Substitutions in a nanobody designed against a VRR-NUC domain

The target is a VRR-NUC domain-containing protein from Micromonosporaceae, and the sequence used here may be just one domain of it. The binder is a nanobody (VHH) of 116 residues, numbered sequentially along the chain rather than by an antibody scheme.

Target sequence: MTARRRPEDDFQRKVLDLCKLLHLHTAHFRPAMTAAGRWITPVSGDGKGWPDLTIVGPGGVLFRELKSATGSHRPEQRQWAVWLAEAGQDVAVWKPRDWESGRIAAELDAIRRPAARMAVSGA

Starting nanobody: QVQLVESGGGLVRTGGSLRLSCAASGSVNSGWEWKWYRQAPGLQREWIATIHYGRRTTYASSVEGRFTGSRENEETVYLYLNNLEPEDTAVYYCEVDPPDTDDSYWGQGTQVTVSS

Backbone model:
Amino acid sequence: MTARRRPEDDFQRKVLDLCKLLHLHTAHFRPAMTAAGRWITPVSGDGKGWPDLTIVGPGGVLFRELKSATGSHRPEQRQWAVWLAEAGQDVAVWKPRDWESGRIAAELDAIRRPAARMAVSGA
Amino acid sequence: QVQLVESGGGLVRTGGSLRLSCAASGSVNSGWEWKWYRQAPGLQREWIATIHYGRRTTYASSVEGRFTGSRENEETVYLYLNNLEPEDTAVYYCEVDPPDTDDSYWGQGTQVTVSS
């Protein structure tokens, strides 16, 4: 696609495309505009601030917030990151530089293969 | 502000091992990530590992299986370098950064030299 999109849109697209290429299951929680013109994520309960992506593979589950260079920080996002981490979940923030360094690809690859199943059966 | 100091570099023969340390000037928030990078002469800086509280350490493919990163506490992380090769010769840097900004804090680096 052309380079006319905003940097955060290009970053999200690259990450989602790589997840598809690696056959990982993703849930992407996108903002939606209310009738009053405000952007919200349409979730109920304590869901405000849930991470942008939930990514599932045979090797585990990743919860990831996608941030552009100066993306705003909300208290609800921090709170969910704390709750998930305290529950022993793999929660982190990915930034465009993490794509450039190869970190994101490495983290996705780590959950693509279950170590025990890969070592025993090759499947 | 966080200041970082890497140490443990040196000269080692092929097949040898080293332990690198990265020490912070104070406690680093548990939500922040510790990263290891290296830069060989004439090459760009290469990400090699990410260490985070409660998460599995992640490695670049070039070092996976030979290098092991660990967090000792809120002030210190290690990088164990095993089965070293001449291609591992580089200045090794650590970085910490907060999850919600582009701010980051870097050490000055520690030289690792692997002789044949």

The site spans helices, strands and loops. It is rich in positive charge, with target residues Arg78, Lys95, Arg97 and Arg103, but also includes the acidic Asp90, Asp98 and Glu107. Its nonpolar residues include Ala81, Val82 and Ala85 in a helix and Val91, Ala92 and Val93 in a strand.

All structures and effects described here come from computation, and none has been measured in an experiment. Each variant is made from and compared with the parent, the best design up to that point. Substitutions are always in the nanobody.

The first variant, p.Asp100Arg in CDR3, is predicted to destabilize the complex greatly. In the parent, Asp100 rests against target His73 and forms a salt bridge with target Arg78. With arginine in its place, the nanobody cannot be positioned reliably. The likely reason is that reversing the charge both removes an attraction and brings two positive side chains together. The starting design remains the parent.

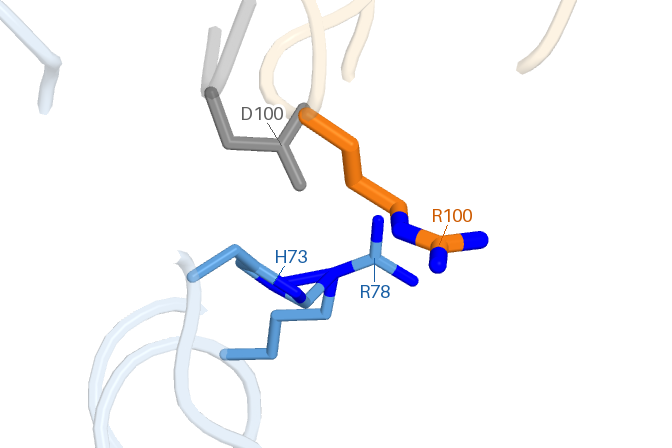
The p.Asp100Arg variant laid onto the parent's pose near target His73 and Arg78, with the old side chain in gray, the new one in orange and target residues in blue. Dashes in these pictures mark polar contacts in a single prediction; only those that persist from model to model count as bonds in the text.

Together, p.Tyr53Leu in CDR2 and p.Pro99Val and p.Thr101Ser in CDR3 are predicted to stabilize the complex. Tyr53 has no consistent partner, whereas leucine settles against target Ala81 and Ala85, a nonpolar surface suited to an aliphatic side chain. Val99 keeps the contact with target Val93, and Ser101 keeps the backbone hydrogen bond to target Lys95. Elsewhere, nanobody Glu33 gains a hydrogen bond to the backbone of target Val93, while nanobody Pro98 loses its backbone bond to Lys95. The leucine contact is a plausible contributor, but the three effects cannot be separated. This variant becomes the parent.

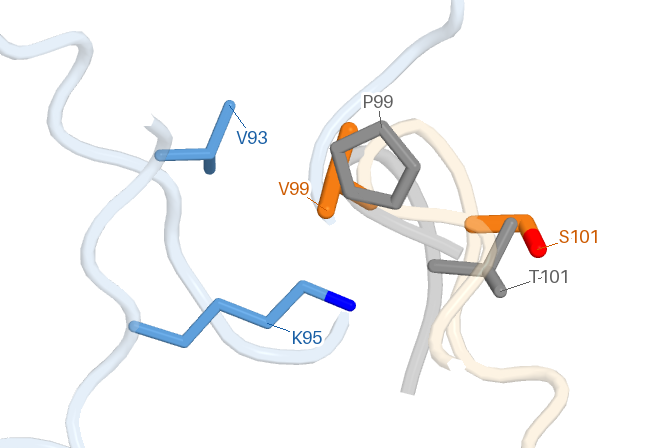
The substitutions p.Pro99Val and p.Thr101Ser, with target Val93 and Lys95.

Combining p.Asn29Glu in CDR1 with p.Thr50Trp and p.Gly54Phe in CDR2 is predicted to destabilize the complex severely. In the parent, Thr50 lies against target Arg103, Asn29 grazes target Arg78, and Gly54 only brushes target Ala85, Gln89 and Val91. The variant yields no dependable binding mode. Two large aromatic rings may be more than this space can hold, although no single substitution can be blamed. None is kept.

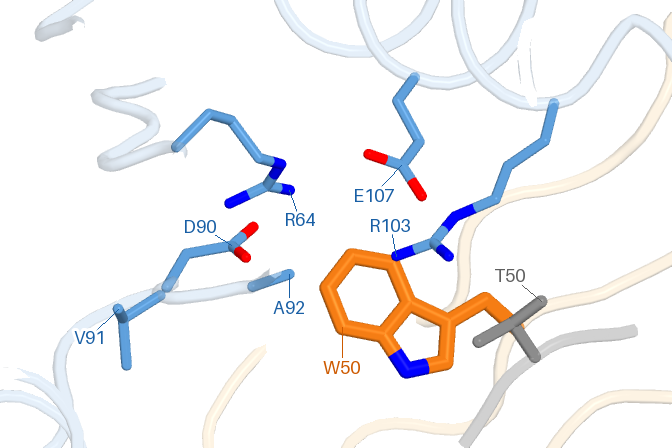
The substitution p.Thr50Trp, with target Arg64, Asp90, Val91, Ala92, Arg103 and Glu107.

A large predicted destabilization follows from p.Leu53Pro and p.Arg55Asp in CDR2 together with p.Ser104Asn in CDR3. Proline gives up the leucine's contact with target Ala81 and Ala85. Position 55 has no lasting partner before or after, and position 104 stays at the fringe of target Arg97. Nanobody Glu33 also loses its bond to the target Val93 backbone, and nanobody His52 no longer leans on target Ala92. This suggests a disturbance around CDR2, without showing how much each substitution contributes. The parent stays.

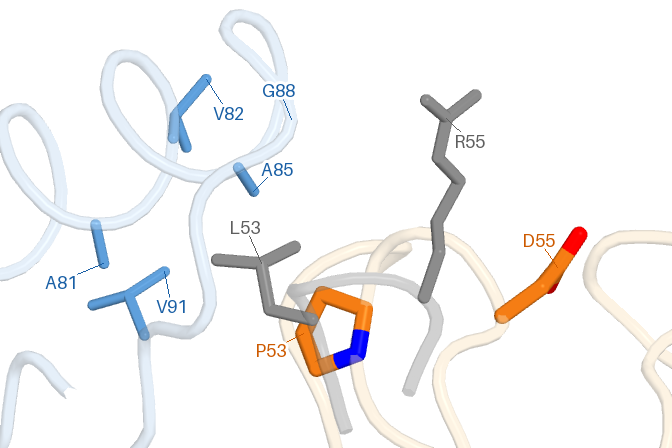
The substitutions p.Leu53Pro and p.Arg55Asp, with target Ala81, Val82, Ala85, Gly88 and Val91.

The pair p.Lys35Arg in CDR1 and p.Glu95Arg in CDR3 is predicted to be strongly destabilizing. Nanobody Lys35 forms a salt bridge with target Asp98 while sitting close to the like charges of target Arg97 and Arg103, and nanobody Glu95 pairs with Arg97. With both replaced, no trustworthy arrangement emerges. Two more arginines, with no glutamate to offset them, probably crowd too much positive charge into this region. Both are discarded.

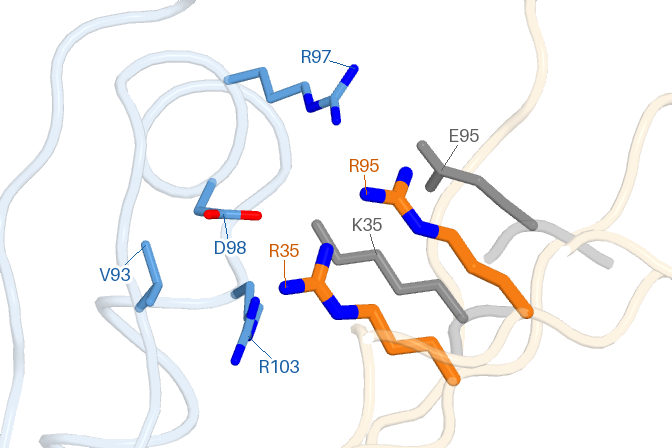
The substitutions p.Lys35Arg and p.Glu95Arg, with target Val93, Arg97, Asp98 and Arg103.

With p.Arg55Leu in CDR2, the predicted stability of the complex is essentially unchanged. Neither the parent's arginine nor the leucine holds a steady contact with the target. A hydrophobic side chain offers little when there is no surface to bury it against, and the parent is retained.

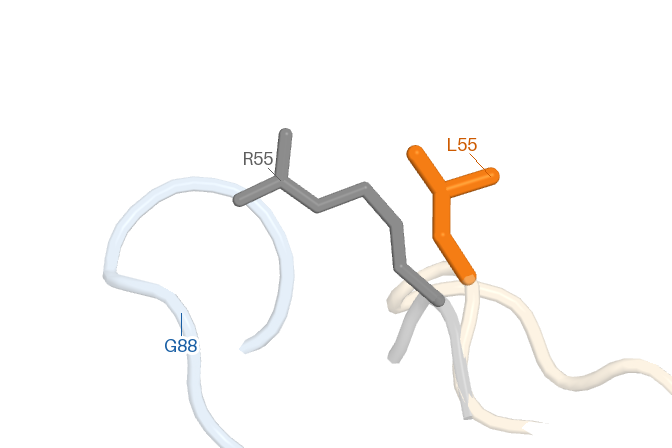
The substitution p.Arg55Leu, with target Gly88.

On its own, p.Leu53Pro is predicted to destabilize the complex. The contact with target Ala81 and Ala85 disappears, as do those of nanobody Glu33 with the target Val93 backbone, nanobody His52 with target Ala92, and nanobody Arg56 with target Asp90. Nanobody Arg55 now forms a salt bridge with Asp90, but also approaches the like charge of target Arg64. Proline restricts the backbone, so it may reshape CDR2 as well as removing a nonpolar contact. Leucine stays.

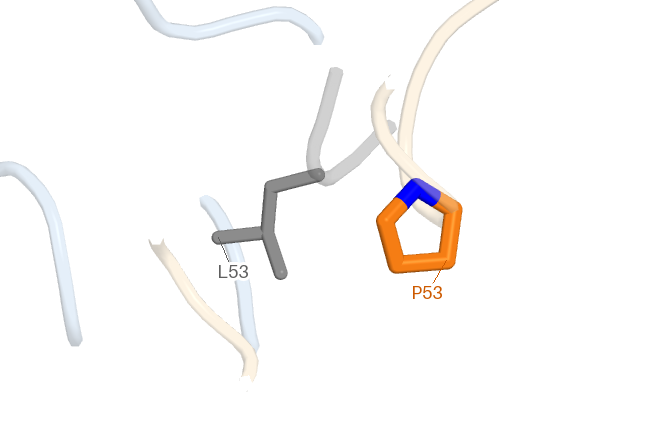
The substitution p.Leu53Pro, with the parent laid onto the variant's pose and no target residue near enough to draw.

The CDR2 substitution p.His52Trp is predicted to destabilize the complex markedly. Histidine forms a hydrogen bond to the backbone of target Val91 and sits against target Ala92. Tryptophan still touches Ala92 and reaches target Glu107, but lacks the hydrogen bond. Although nanobody Arg55 picks up target Asp90, nanobody Thr50 parts from target Arg103, and nanobody Leu53 from target Ala81 and Ala85. The larger ring seems to make its own contacts at the expense of its neighbours. It is not adopted.

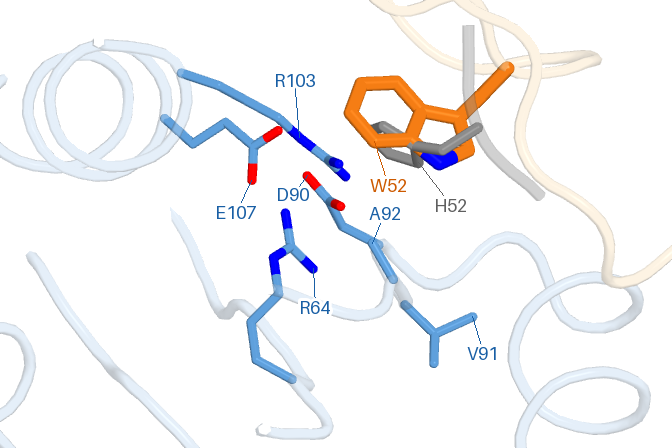
The substitution p.His52Trp, with target Arg64, Asp90, Val91, Ala92, Arg103 and Glu107.

In CDR1, p.Glu33Ala brings a large predicted loss of stability. The glutamate forms a salt bridge with target Arg103 and a hydrogen bond to the target Val93 backbone, whereas alanine hardly reaches Arg103. The nanobody shifts, and its Thr50, His52 and Leu53 lose hold of target Arg103, Ala92 and Ala81, respectively. New contacts, including hydrogen bonds from nanobody Arg55 and Arg56 to the target backbone, do not compensate. Glu33 appears to fix the orientation of the binder, and it is kept.

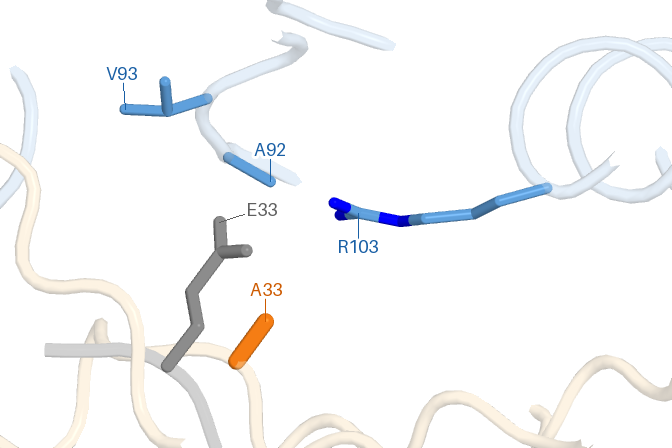
The substitution p.Glu33Ala, with target Ala92, Val93 and Arg103.

The variant carrying p.His52Tyr, p.Leu53Ser and p.Ser101Thr is predicted to destabilize the complex. Tyr52 stays against target Ala92 and trades the bond to target Val91 for hydrogen bonds to target Arg103 and Glu107. The small, polar Ser53 leaves target Ala81 and Ala85, while Thr101 preserves the backbone bond to target Lys95. Nanobody Asp100 adds packing against target Arg78, but nanobody Thr50 and Arg56 lose target Arg103 and Asp90. The new hydrogen bonds apparently do not repay the lost packing, and the parent stands.

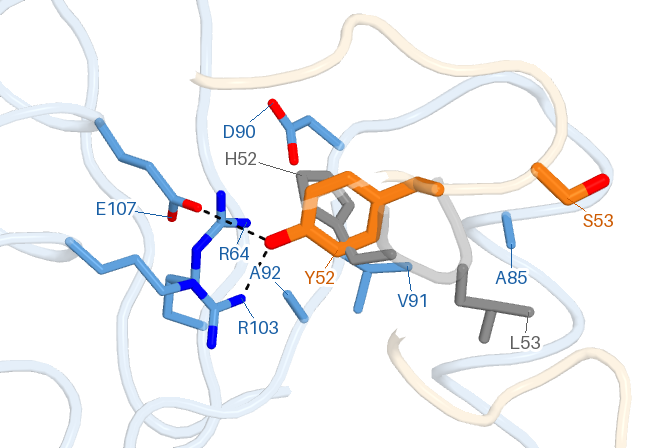
The substitutions p.His52Tyr and p.Leu53Ser, with target Arg64, Ala85, Asp90, Val91, Ala92, Arg103 and Glu107.

The CDR3 substitution p.Asp97Gln is predicted to destabilize the complex substantially. Aspartate forms salt bridges with both target Lys95 and target Arg97, while the neutral, longer glutamine finds no regular partner. The binder moves: its Trp47 loses target Ser101, its Thr50 loses target Arg103, and its Glu33 leaves the target Val93 backbone and comes near the like charge of target Glu107. Polarity alone seems unable to replace a well-placed negative charge, so Asp97 remains.

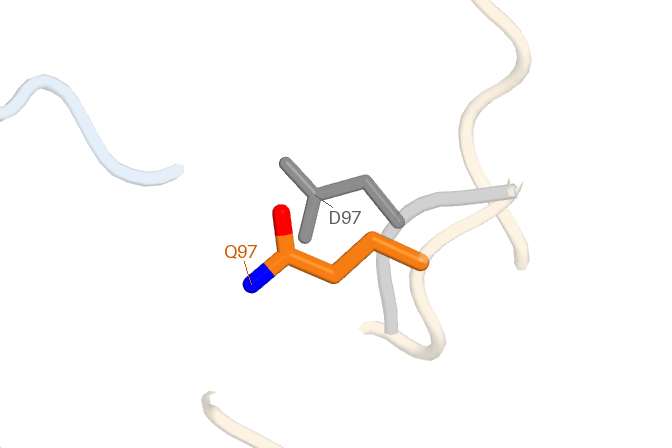
The substitution p.Asp97Gln, with the parent laid onto the variant's pose and no target residue within drawing range.

Introducing p.Thr50Lys, p.Tyr59Gln and p.Asp100Ser together is predicted to destabilize the complex heavily. In the parent, Thr50 touches target Arg103, Tyr59 skims target Ala106, and Asp100 engages target His73 and Arg78. The variant cannot be placed with confidence. A lysine beside Arg103 and the loss of the charge facing Arg78 are both plausible causes, and the set is dropped.

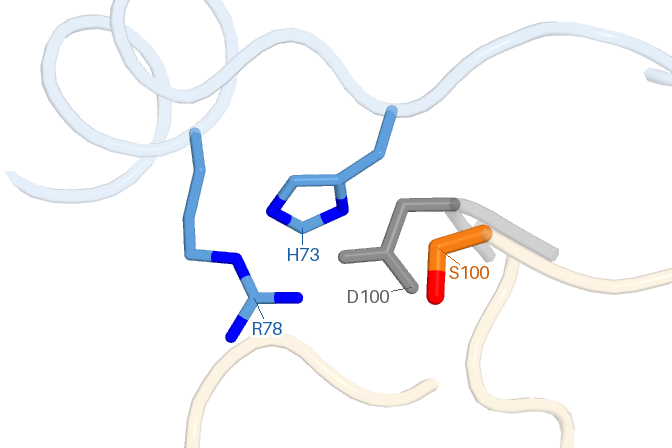
The substitution p.Asp100Ser, with the variant laid onto the parent's pose near target His73 and Arg78.

Taken alone, p.Glu95Arg is predicted to destabilize the complex sharply. It replaces the salt-bridge partner of target Arg97 with another arginine, presumably turning attraction into repulsion, and no credible pose results. This substitution is therefore enough to account for the earlier paired result, leaving the effect of p.Lys35Arg unknown. Glu95 is retained.

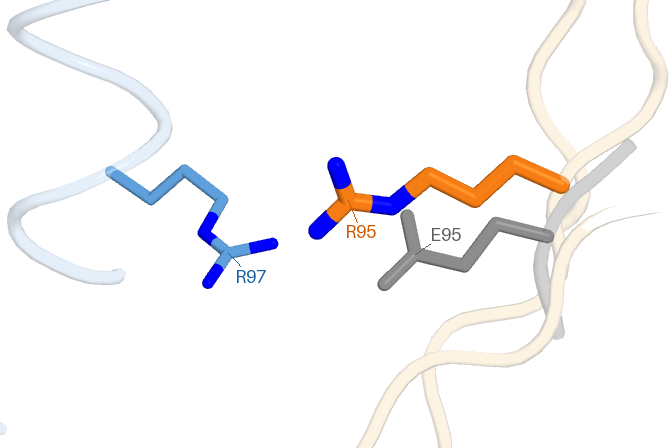
The substitution p.Glu95Arg, with target Arg97.

The substitution p.Leu53Met is predicted to leave stability about where it was. Leucine contacts target Ala81 and Ala85, while methionine contacts target Ala81, Val82 and Val91. This nonpolar patch seems to accept either aliphatic shape. With no clear advantage for methionine, the parent keeps leucine.

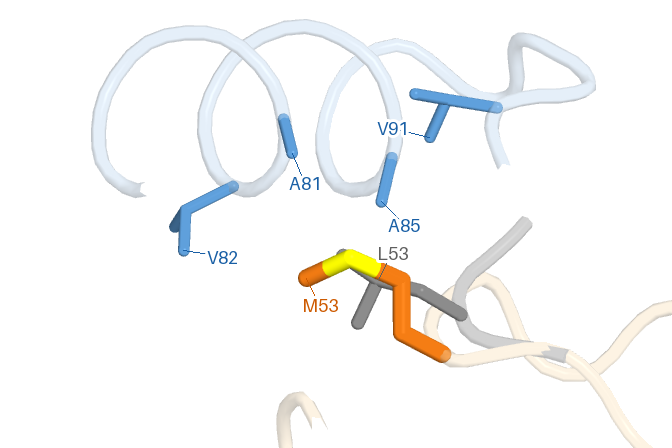
The substitution p.Leu53Met, with target Ala81, Val82, Ala85 and Val91.

For p.Arg56Pro, p.Asp100Val and p.Ser104Asp together, the prediction is a severe destabilization. The parent's Arg56 lies against target Asp90, its Asp100 meets target His73 and Arg78, and its Ser104 is only just in reach of target Arg97. No reliable complex is obtained for the variant. As with arginine and serine at position 100, the acid facing Arg78 is gone, though a proline in CDR2 could also be responsible. None is carried forward.

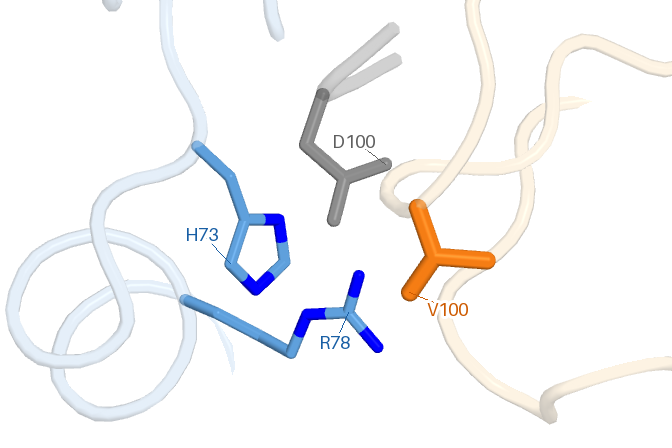
The substitution p.Asp100Val, with the variant laid onto the parent's pose near target His73 and Arg78.

In CDR2, p.His52Gly with p.Thr58Ser is predicted to stabilize the complex. Glycine gives up the histidine's contacts with target Val91 and Ala92. Serine keeps the threonine's hydrogen bond and packing with target Glu107, but no longer touches target Ala106. These losses do not explain the gain. Relief of crowding would fit the results with tryptophan and tyrosine at position 52, but neither substitution is tested alone. This variant becomes the parent.

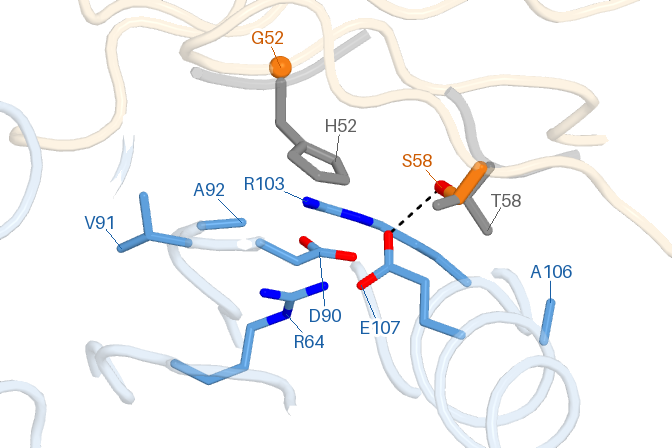
The substitutions p.His52Gly and p.Thr58Ser, with target Arg64, Asp90, Val91, Ala92, Arg103, Ala106 and Glu107.

On this parent, p.Arg55Asp is predicted to stabilize the complex. Neither residue has a persistent target contact. Elsewhere, nanobody Asp102 gains a contact with target Ala69, and nanobody Glu33 loses its bond to the target Val93 backbone. The contacts offer no clear explanation. A more negative binder may suit this basic site, although simply removing the charge with leucine made no difference on the previous parent. The earlier destabilizing variant with Asp55 also carried Pro53, which is unfavorable by itself. The substitution is kept.

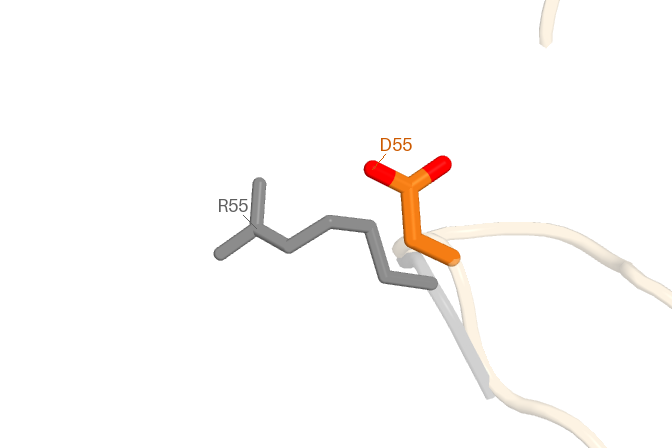
The substitution p.Arg55Asp, with no target residue close enough to be shown.

This last variant is the best design overall. It carries p.His52Gly, p.Tyr53Leu, p.Arg55Asp, p.Thr58Ser, p.Pro99Val and p.Thr101Ser. Its interface is modelled with confidence, and its complex is predicted to be far more stable than the starting one.

Final nanobody: QVQLVESGGGLVRTGGSLRLSCAASGSVNSGWEWKWYRQAPGLQREWIATIGLGDRTSYASSVEGRFTGSRENEETVYLYLNNLEPEDTAVYYCEVDPVDSDDSYWGQGTQVTVSS

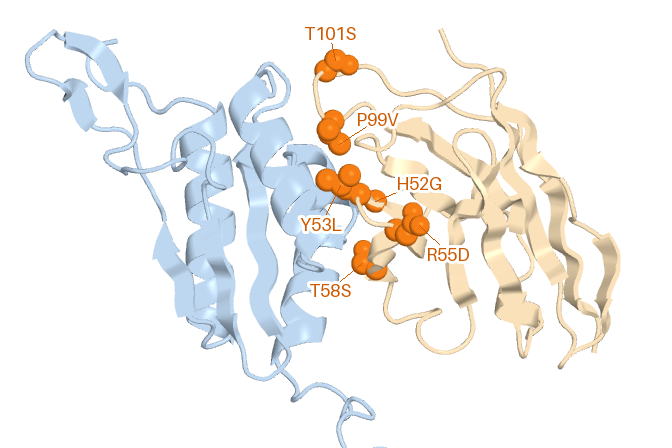
The whole final complex, with the target in pale blue, the nanobody in pale orange and the side chains that differ from the start as orange spheres.

Above all, the predictions favor acidic side chains facing this target's basic residues: binder Glu33 with target Arg103, Glu95 with target Arg97, Asp97 with target Lys95 and Arg97, and Asp100 with target Arg78. A single substitution at any of these positions is enough for a large predicted loss. They also favor an aliphatic residue such as leucine or methionine at binder position 53, against the helix bearing target Ala81, and aspartate at position 55 in the final background. Glycine at 52 and serine at 58, which bonds to target Glu107, are favored as a pair.

The final model also uses binder Trp47 and Thr50 against target Arg103, binder Lys35 with target Asp98, binder Val99 against target Val93, and backbone bonds from binder Pro98 and Ser101 to target Lys95, though their individual contributions are untested. The predictions argue against neutralizing or reversing the acidic anchors, placing a bulky aromatic ring at position 52, or putting proline at position 53.